# Reshaping an antibody Fv against a fungal TUDOR domain protein

The starting design is an antibody Fv modelled against the hypervirulence associated protein TUDOR domain-containing protein from leotiomyceta. All structures and outcomes here are computed predictions, with no experimental measurement behind them.

Target, possibly one domain of the protein: MPLVVPGLQSNDGGKTSEWMNKLVGKKIGNTSDETTFAKTDLPEQHRVVKPGDMTTMDHNPNRLNVHTSEDGTVEKVTHG

Starting design: VH: QVQLVQSGAEVKKPGASVKVSCKASGYTFTDHAMHWVRQAPGQGLEYMGWINPENGKPNYAQKFQGRVTMTRDTSISTVYMEVRRLRSDDTAVYYCATQGGLFDVWGQGTLVTVSS VL: DIVMTQSPSSLSASVGDRVTITCRASQNIDFYLHWYQHEPGKAPKLLIYAADNLAGGVTSRFSGSGSGTDFTLTISTLQPEDFATYYCLQRYRSPNTFGGGTKVDIK

In silico complex, binder last:
């Protein structure tokens, strides 16, 4: 049961869950493979967020937030 | 498919050094950090640090700063972890691992025994 | 370093019991908390990532909850294969740190 997305109000038609399945455990890089996801394949409205980053005060329900650890591994995604 | 294979067990004397290898296969080696974790007998898991295999830059836990060196050889998809000035309390099983939600793979472990 | 305090350090339980293990971080780590199962002679196995997400191939008897500083791992119906030591790990700030572990033994 790999898919529950805490903290997101997931009436987004499952988009957050789809992106979790695509991204979690991978690194954002130049190409896509089993362990890396190409940055150019992310939605135009996205941001990569590291632990402790200050984010903007705006809320954009279409923006994909890609949360990484310090080593660059995707831990979680949200929309907002 | 994704595999981390470590070098074999080592027996060392206090004051010596040990270098453990970890060979990766089944993914693009330079795309993921390689982490090192150890467990001494009767103790919990202890995080040692990680290396970025693309540029070779390590990040060590403070306890190991100055005694541990992590390096890599991208031509053979291998990371090395060396502990110098060994003490008896460095006796442990040493693991390499990738760490991530859906990509969390561990080597089989390498027992290093330090005895006088 | 962020200190991870696990409770209890050990427990005895019977097959079929519900088991709850807690982990407290010395500072906010958001959701950057992972749970591992470790059996002697084997490599650690990831159970839960990012506080409450089940890792691939892991039975749904395991669940995680919490955020910020307080986190819980729950085993809903303990099975014989679940007798192991469990560790939390934070990946919020370098160096990553493990909790002290919780050994789950047969009663």
């Amino acid at each position: 049961m790999p898919l529950v997305v805490p903290g997101l109000q997931s009436n987004d038609g499952g988009k957050t869950s789809e992106w979790m399945n695509k991204l979690v455990g991978k690194k954002i890089g130049n190409t896509s493979d089993e362990t890396t996801f190409a940055k150019t394949d992310l939605p135009e409205q996205h941001r990569v967020v590291k632990p402790g980053d200050m984010t903007t005060m705006d809320h954009n329900p279409n923006r994909l937030n890609v949360h990484t650890s310090e080593d660059g591994t995707v831990e979680k995604v949200t929309h907002g | 498919q994704v595999q981390l294979v470590q070098s074999g067990a080592e027996v060392k004397k206090p004051g010596a050094s040990v270098k453990v290898s970890c060979k990766a296969s089944g993914y693009t080696f330079t795309d993921h950090a390689m982490h090192w974790v150890r467990q001494a007998p009767g103790q919990g898991l202890e995080y040692m640090g990680w290396i970025n295999p693309e540029n070779g830059k390590p990040n060590y836990a403070q306890k190991f700063q100055g005694r541990v060196t992590m390096t890599r050889d991208t031509s053979i998809s291998t990371v090395y972890m060396e502990v110098r000035r060994l003490r008896s309390d460095d006796t442990a099983v040493y693991y390499c691992a990738t760490q991530g939600g859906l990509f969390d793979v561990w080597g089989q472990g390498t027992l290093v025994t330090v005895s006088s | 370093d962020i200190v991870m305090t696990q409770s209890p350090s050990s427990l005895s339980a019977s097959v079929g019991d519900r088991v709850t293990i807690t982990c407290r971080a010395s500072q906010n780590i958001d959701f950057y908390l992972h749970w591992y199962q470790h059996e002697p002679g084997k490599a650690p196995k990831l159970l839960i990532y990012a506080a409450d997400n089940l890792a691939g191939g892991v039975t749904s008897r395991f669940s995680g909850s919490g955020s910020g500083t307080d986190f819980t791992l729950t085993i809903s119906t303990l099975q014989p294969e679940d007798f192991a030591t469990y560790y939390c790990l934070q990946r919020y700030r370098s160096p990553n740190t493990f909790g002290g572990g919780t050994k789950v033994d047969i009663k």

Binder residues carry H: (heavy) or L: (light) and are numbered sequentially along each chain. Residues without a prefix belong to the target.

The Fv sits over an acidic patch. L:R91 forms salt bridges with D71 and E75, while H:H35, L:H34 and L:S94 hydrogen bond to D71, E75 and E70, respectively. Aromatic rings surround this polar region: L:F31 rests on H67 and K76, L:Y32 and L:Y92 on P51, L:Y49 on V24, and H:F103 on G25 and T35. Each design is built from, and compared with, the best so far, called the current lead.

Design 1. N to Y at position L:53, in CDR-L2, is predicted to bind better and becomes the current lead. The asparagine only grazes M20, whereas tyrosine lies against both this helix residue and K76. A ring suits methionine and the aliphatic stem of lysine, which probably outweighs the heavy-chain contacts lost at D33, V24 and G25.

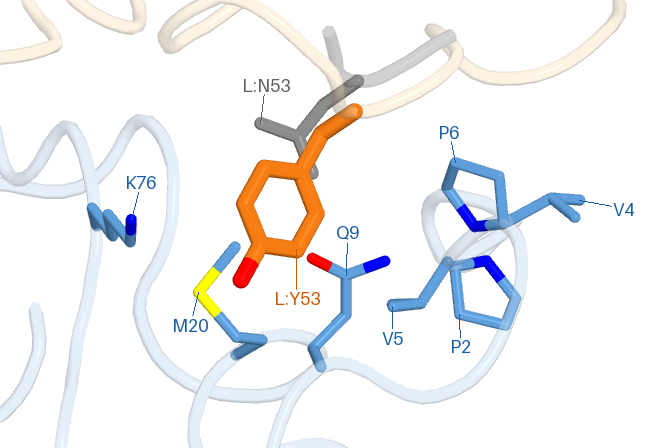
N to Y at L:53 near M20 and K76, with the old side chain gray, the new one orange and target residues blue. Only one of the repeated predictions is pictured each time, with dashes for its possible hydrogen bonds; the discussion ignores those that don't recur across predictions.

Design 2. Y to E at framework position L:49 is predicted to be severely damaging. The tyrosine covers M20 and V24, and with glutamate no reliable binding pose emerges. Replacing a ring with a charge beside this nonpolar patch is the likely cost.

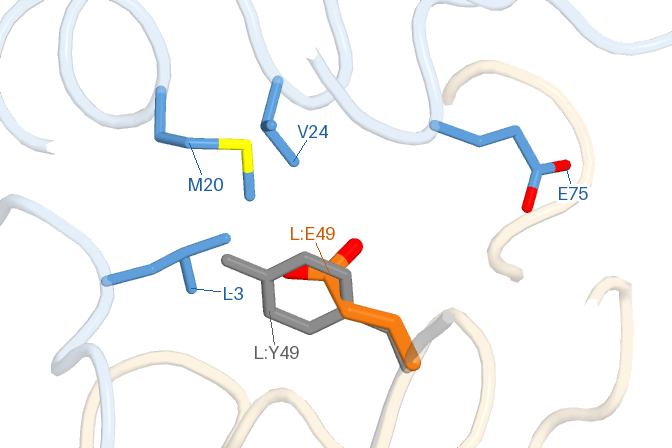
Y to E at L:49, overlaid on the earlier pose near M20, V24 and E75.

Design 3. With Y to W at position L:32, in CDR-L1, the Fv is predicted to bind far worse. Tyrosine fits against P51, T68 and E75 and hydrogen bonds to the T68 backbone. The variant cannot be placed with confidence, perhaps because tryptophan is bulkier and lacks the hydroxyl.

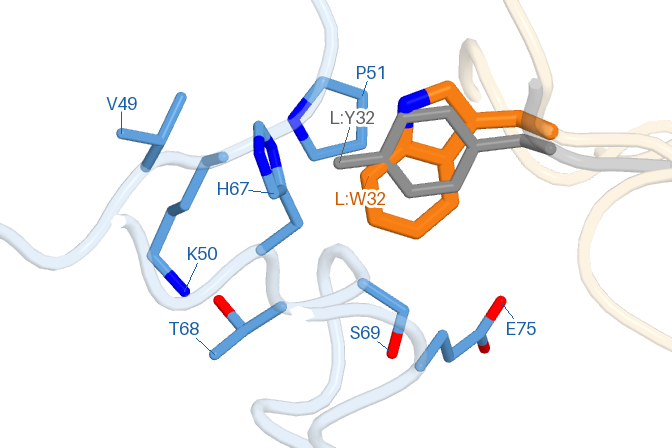
Y to W at L:32, with P51, T68 and E75.

Design 4. Combining G to A at position H:26, H to F at H:32, Y to G at L:32 and Y to L at L:49 is predicted to be highly damaging. In the current lead, H:G26 merely brushes E34, but H:H32 contacts K26 and hydrogen bonds to T35. Phenylalanine has no polar side-chain atoms, and both interface tyrosines disappear too. With no dependable pose, the blame cannot be divided.

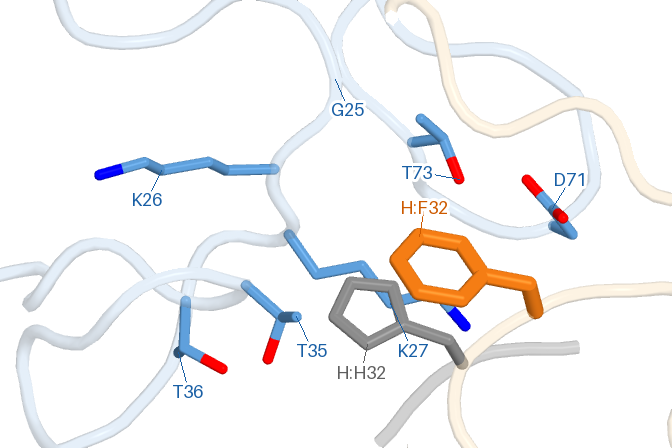
H to F at H:32, with K26, T35 and T36.

Design 5. A to S at position H:33, in CDR-H1, is predicted to be tolerated, without gain, so the current lead stays. Packing against D71 gives way to a hydrogen bond with it, apparently an even trade.

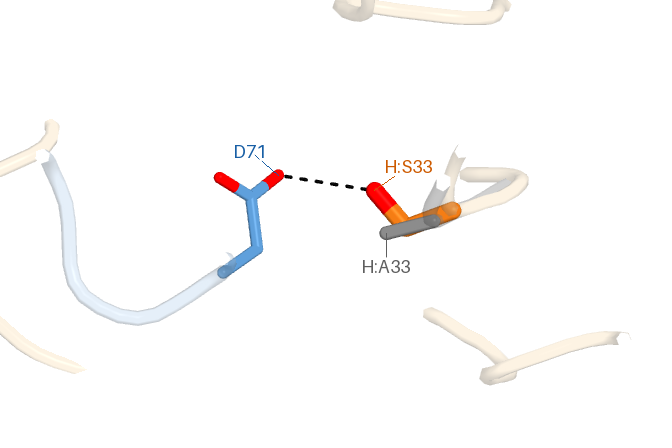
A to S at H:33 beside D71.

Design 6. N to R at position H:52, in CDR-H2, leaves predicted binding about the same and is not kept. Asparagine has no stable contact, and arginine only skims E70 and D71. Although H:T28 and H:L102 regain contacts with D33 and V24, the new charge forms no salt bridge, which may explain the lack of benefit.

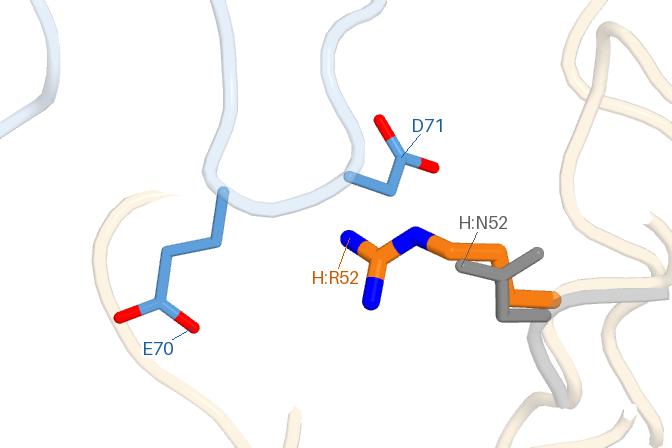
N to R at H:52, with E70 and D71.

Design 7. H to Y at position H:32, G to A at H:100, Y to N at L:53 and Y to F at L:92 together give far worse predicted binding. The reversion at L:53 removes the ring on M20 and K76. The other substitutions alter residues beside T35 (H:32), G25 and T73 (H:100), and P51 (L:92). The pose is too uncertain to show what each costs.

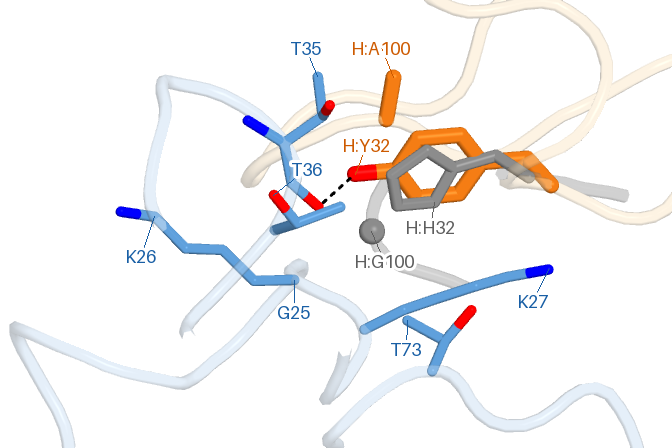
H to Y at H:32 and G to A at H:100, with G25, K26, T35 and T73.

Design 8. G to S at position L:56, in CDR-L2, is predicted to be neutral and is set aside. Glycine lightly touches the target's L3, and serine finds no lasting partner, suggesting a peripheral position. Elsewhere, L:Y32 picks up packing against S69.

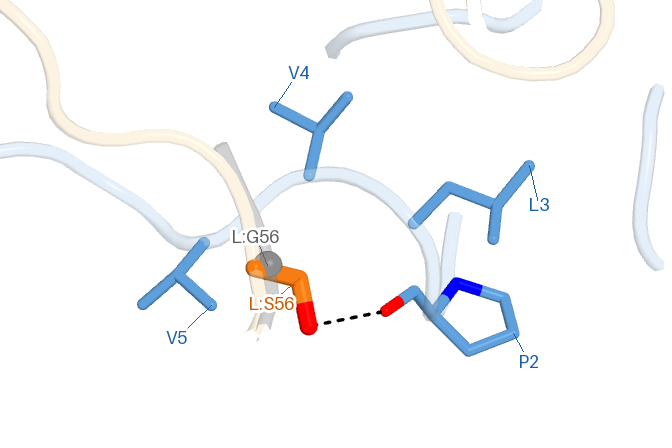
G to S at L:56 near target residues P2, L3 and V4.

Design 9. A large loss is predicted for G to N at position H:101, Y to D at L:49, D to S at L:52 and Y to K at L:92. The original H:G101 and L:D52 make only glancing contacts, while the tyrosines cover M20, V24 and P51. No trustworthy pose results. An acid at L:49 echoes design 2, though the other substitutions may contribute.

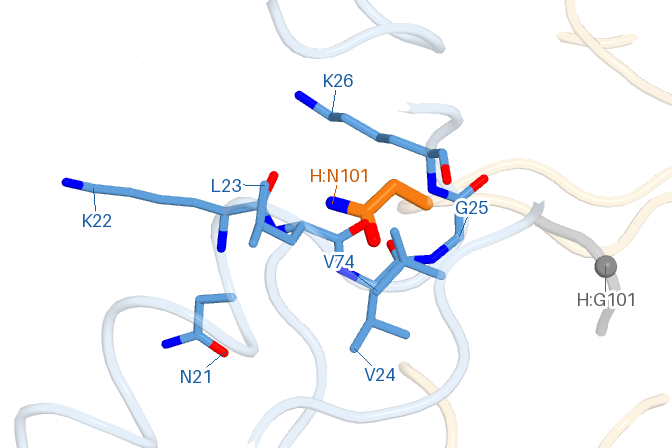
G to N at H:101, overlaid on the earlier pose near V24, G25 and K26.

Design 10. H to R at position L:34, in CDR-L1, is predicted to be advantageous and joins the current lead. Histidine's hydrogen bond to E75 becomes a salt bridge. Unlike the arginine tried at H:52, this one pairs directly with a carboxylate, which plausibly accounts for the gain.

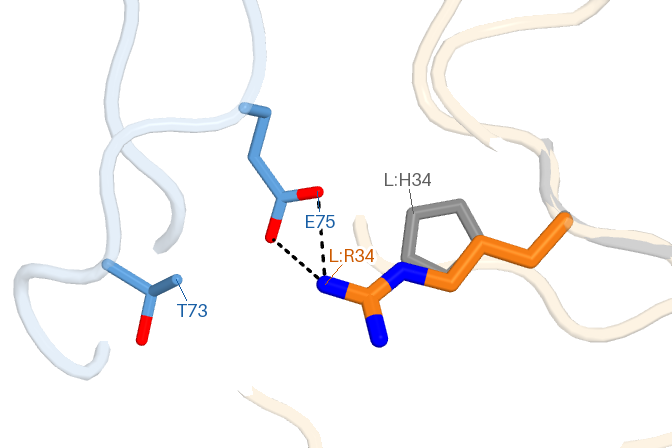
H to R at L:34, with T73 and E75.

Design 11. With F to L at position H:103, Y to N at L:49, R to H at L:91 and R to K at L:93, the Fv is predicted to bind worse. H:103 trades E34 and T35 for G25, L:49 leaves M20 and V24, and L:93 loses a faint contact with E70. L:H91 rests against E75 but lacks arginine's salt bridges and its hydrogen bond to S69. Lost charge pairing and nonpolar cover could both matter.

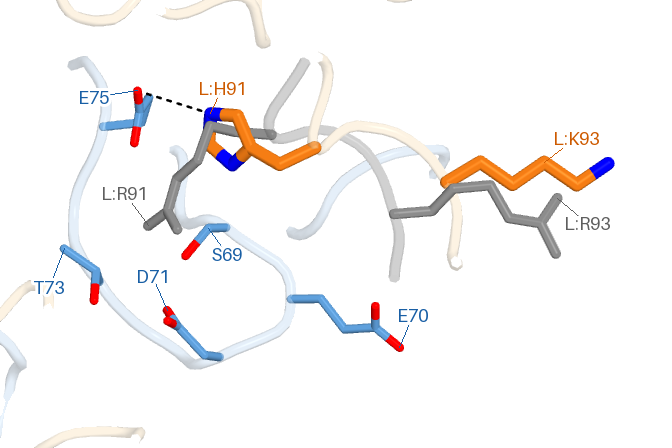
R to H at L:91 and R to K at L:93, with S69, E70, D71 and E75.

Design 12. G to D at position H:100, Y to L at L:49, G to P at L:56 and R to I at L:91 are jointly predicted to be very damaging. H:D100 brings negative charge close to D71, while L:I91 forms no salt bridges and H:H35 loses its bond to D71. L:L49 keeps V24 but misses M20, and L:P56 has no steady contact. The acidic patch appears much less well matched.

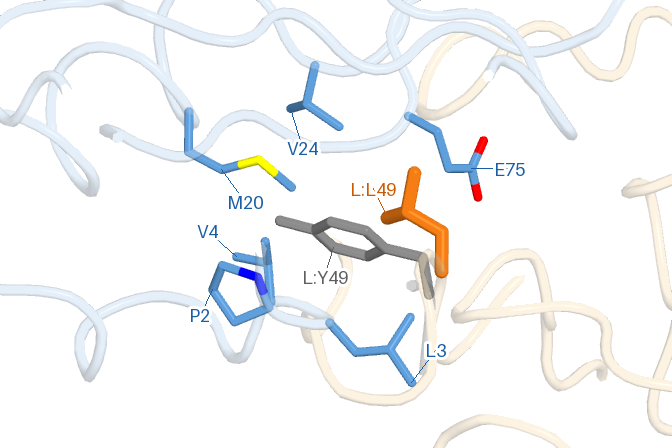
Y to L at L:49, with M20, V24 and E75.

Design 13. A to S at position H:33, P to D at H:53, N to D at H:55 and G to P at H:101 together give better predicted binding, and all enter the current lead. In CDR-H3, where glycine hardly reaches G25, proline nestles against V24, G25 and T73 and may stiffen the loop. H:D53 gains a salt bridge to K27, despite lying near D71. H:S33 hydrogen bonds to D71, and H:55 still has no steady partner. CDR-H1 gives up some contacts with T35 and T36, but H:D31 also escapes the like charge of D33. The gain belongs to the set as a whole.

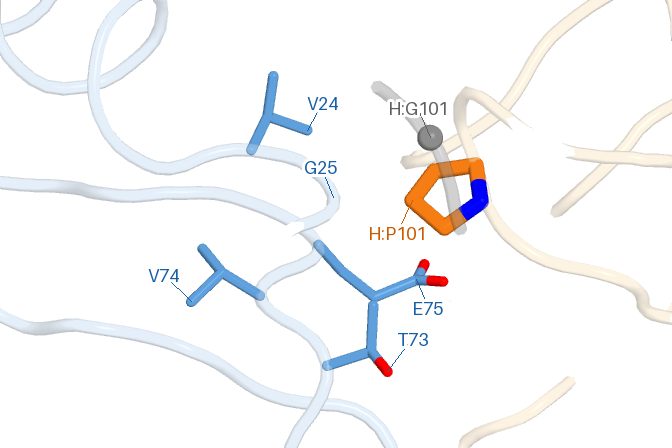
G to P at H:101, with V24, G25 and T73.

Design 14. Making S to G at position H:33, F to G at L:31, A to G at L:50 and S to A at L:94 is predicted to be strongly damaging. The smaller residues lose hydrogen bonds to D71 (H:33) and E70 (L:94), along with packing against H67 (L:31) and K76 (L:31 and L:50). The pose shifts, and contacts with V24 and M20 fall away elsewhere, suggesting that these side chains collectively hold the Fv in place.

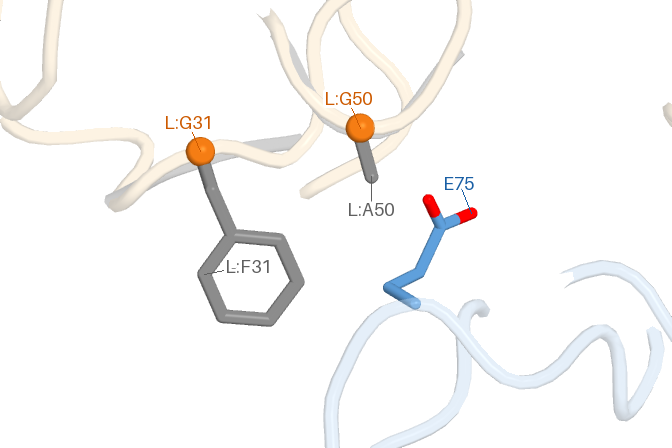
F to G at L:31 and A to G at L:50 near E75, with the old binder overlaid on the new pose.

Design 15. D to S at position H:53 is predicted to be tolerated, leaving the current lead unchanged. Serine loses both the K27 salt bridge and the unfavorable approach to D71, while H:S33 adds packing against D71. These effects may cancel, so the aspartate seems dispensable.

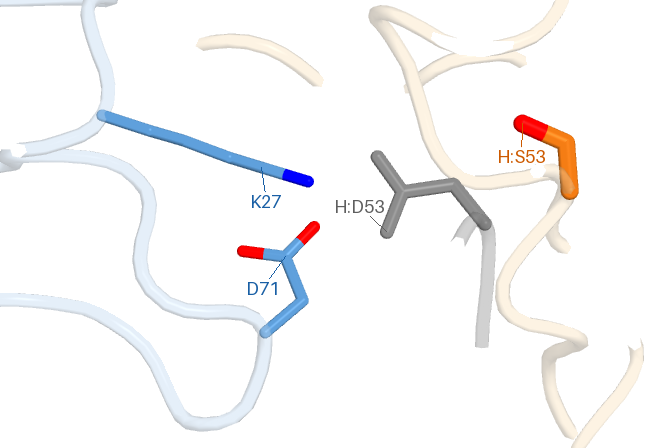
D to S at H:53, with K27 and D71.

The best overall is design 13, predicted to bind far better than the start, with a confidently modelled interface. It carries L:Y53, L:R34, H:S33, H:D53, H:D55 and H:P101.

Final design: VH: QVQLVQSGAEVKKPGASVKVSCKASGYTFTDHSMHWVRQAPGQGLEYMGWINDEDGKPNYAQKFQGRVTMTRDTSISTVYMEVRRLRSDDTAVYYCATQGPLFDVWGQGTLVTVSS VL: DIVMTQSPSSLSASVGDRVTITCRASQNIDFYLRWYQHEPGKAPKLLIYAADYLAGGVTSRFSGSGSGTDFTLTISTLQPEDFATYYCLQRYRSPNTFGGGTKVDIK

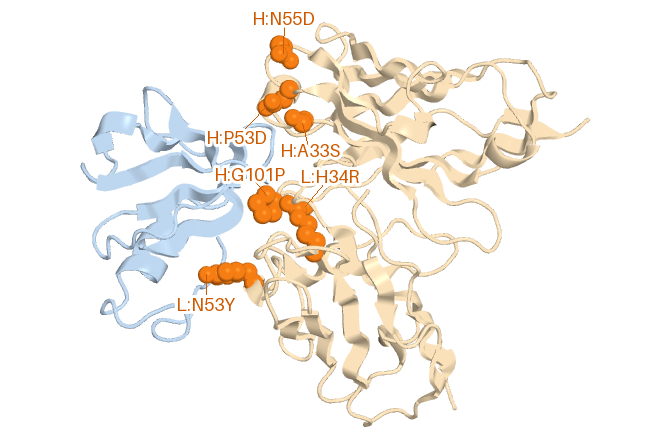
The final complex, with the target pale blue, the binder pale orange and side chains that differ from the start as orange spheres.

Against this target, the predictions favor positive charge that directly meets E75, supplied by arginines at L:34 and L:91. They also favor tyrosines at L:49 and L:53 to cover M20, V24 and K76, and tyrosine over tryptophan at L:32, against P51 and T68.

Support for proline at H:101, an aromatic ring at L:31 and a small hydrogen bond donor at L:94 comes only from combined substitutions. H:33, H:52, H:53 and L:56 accept the single substitutions tried there.

The predictions argue against an acid at L:49 and extra bulk at L:32. Less directly, they warn against removing the charge at L:91, placing an acid at H:100 near D71, and trimming several contacting side chains at once.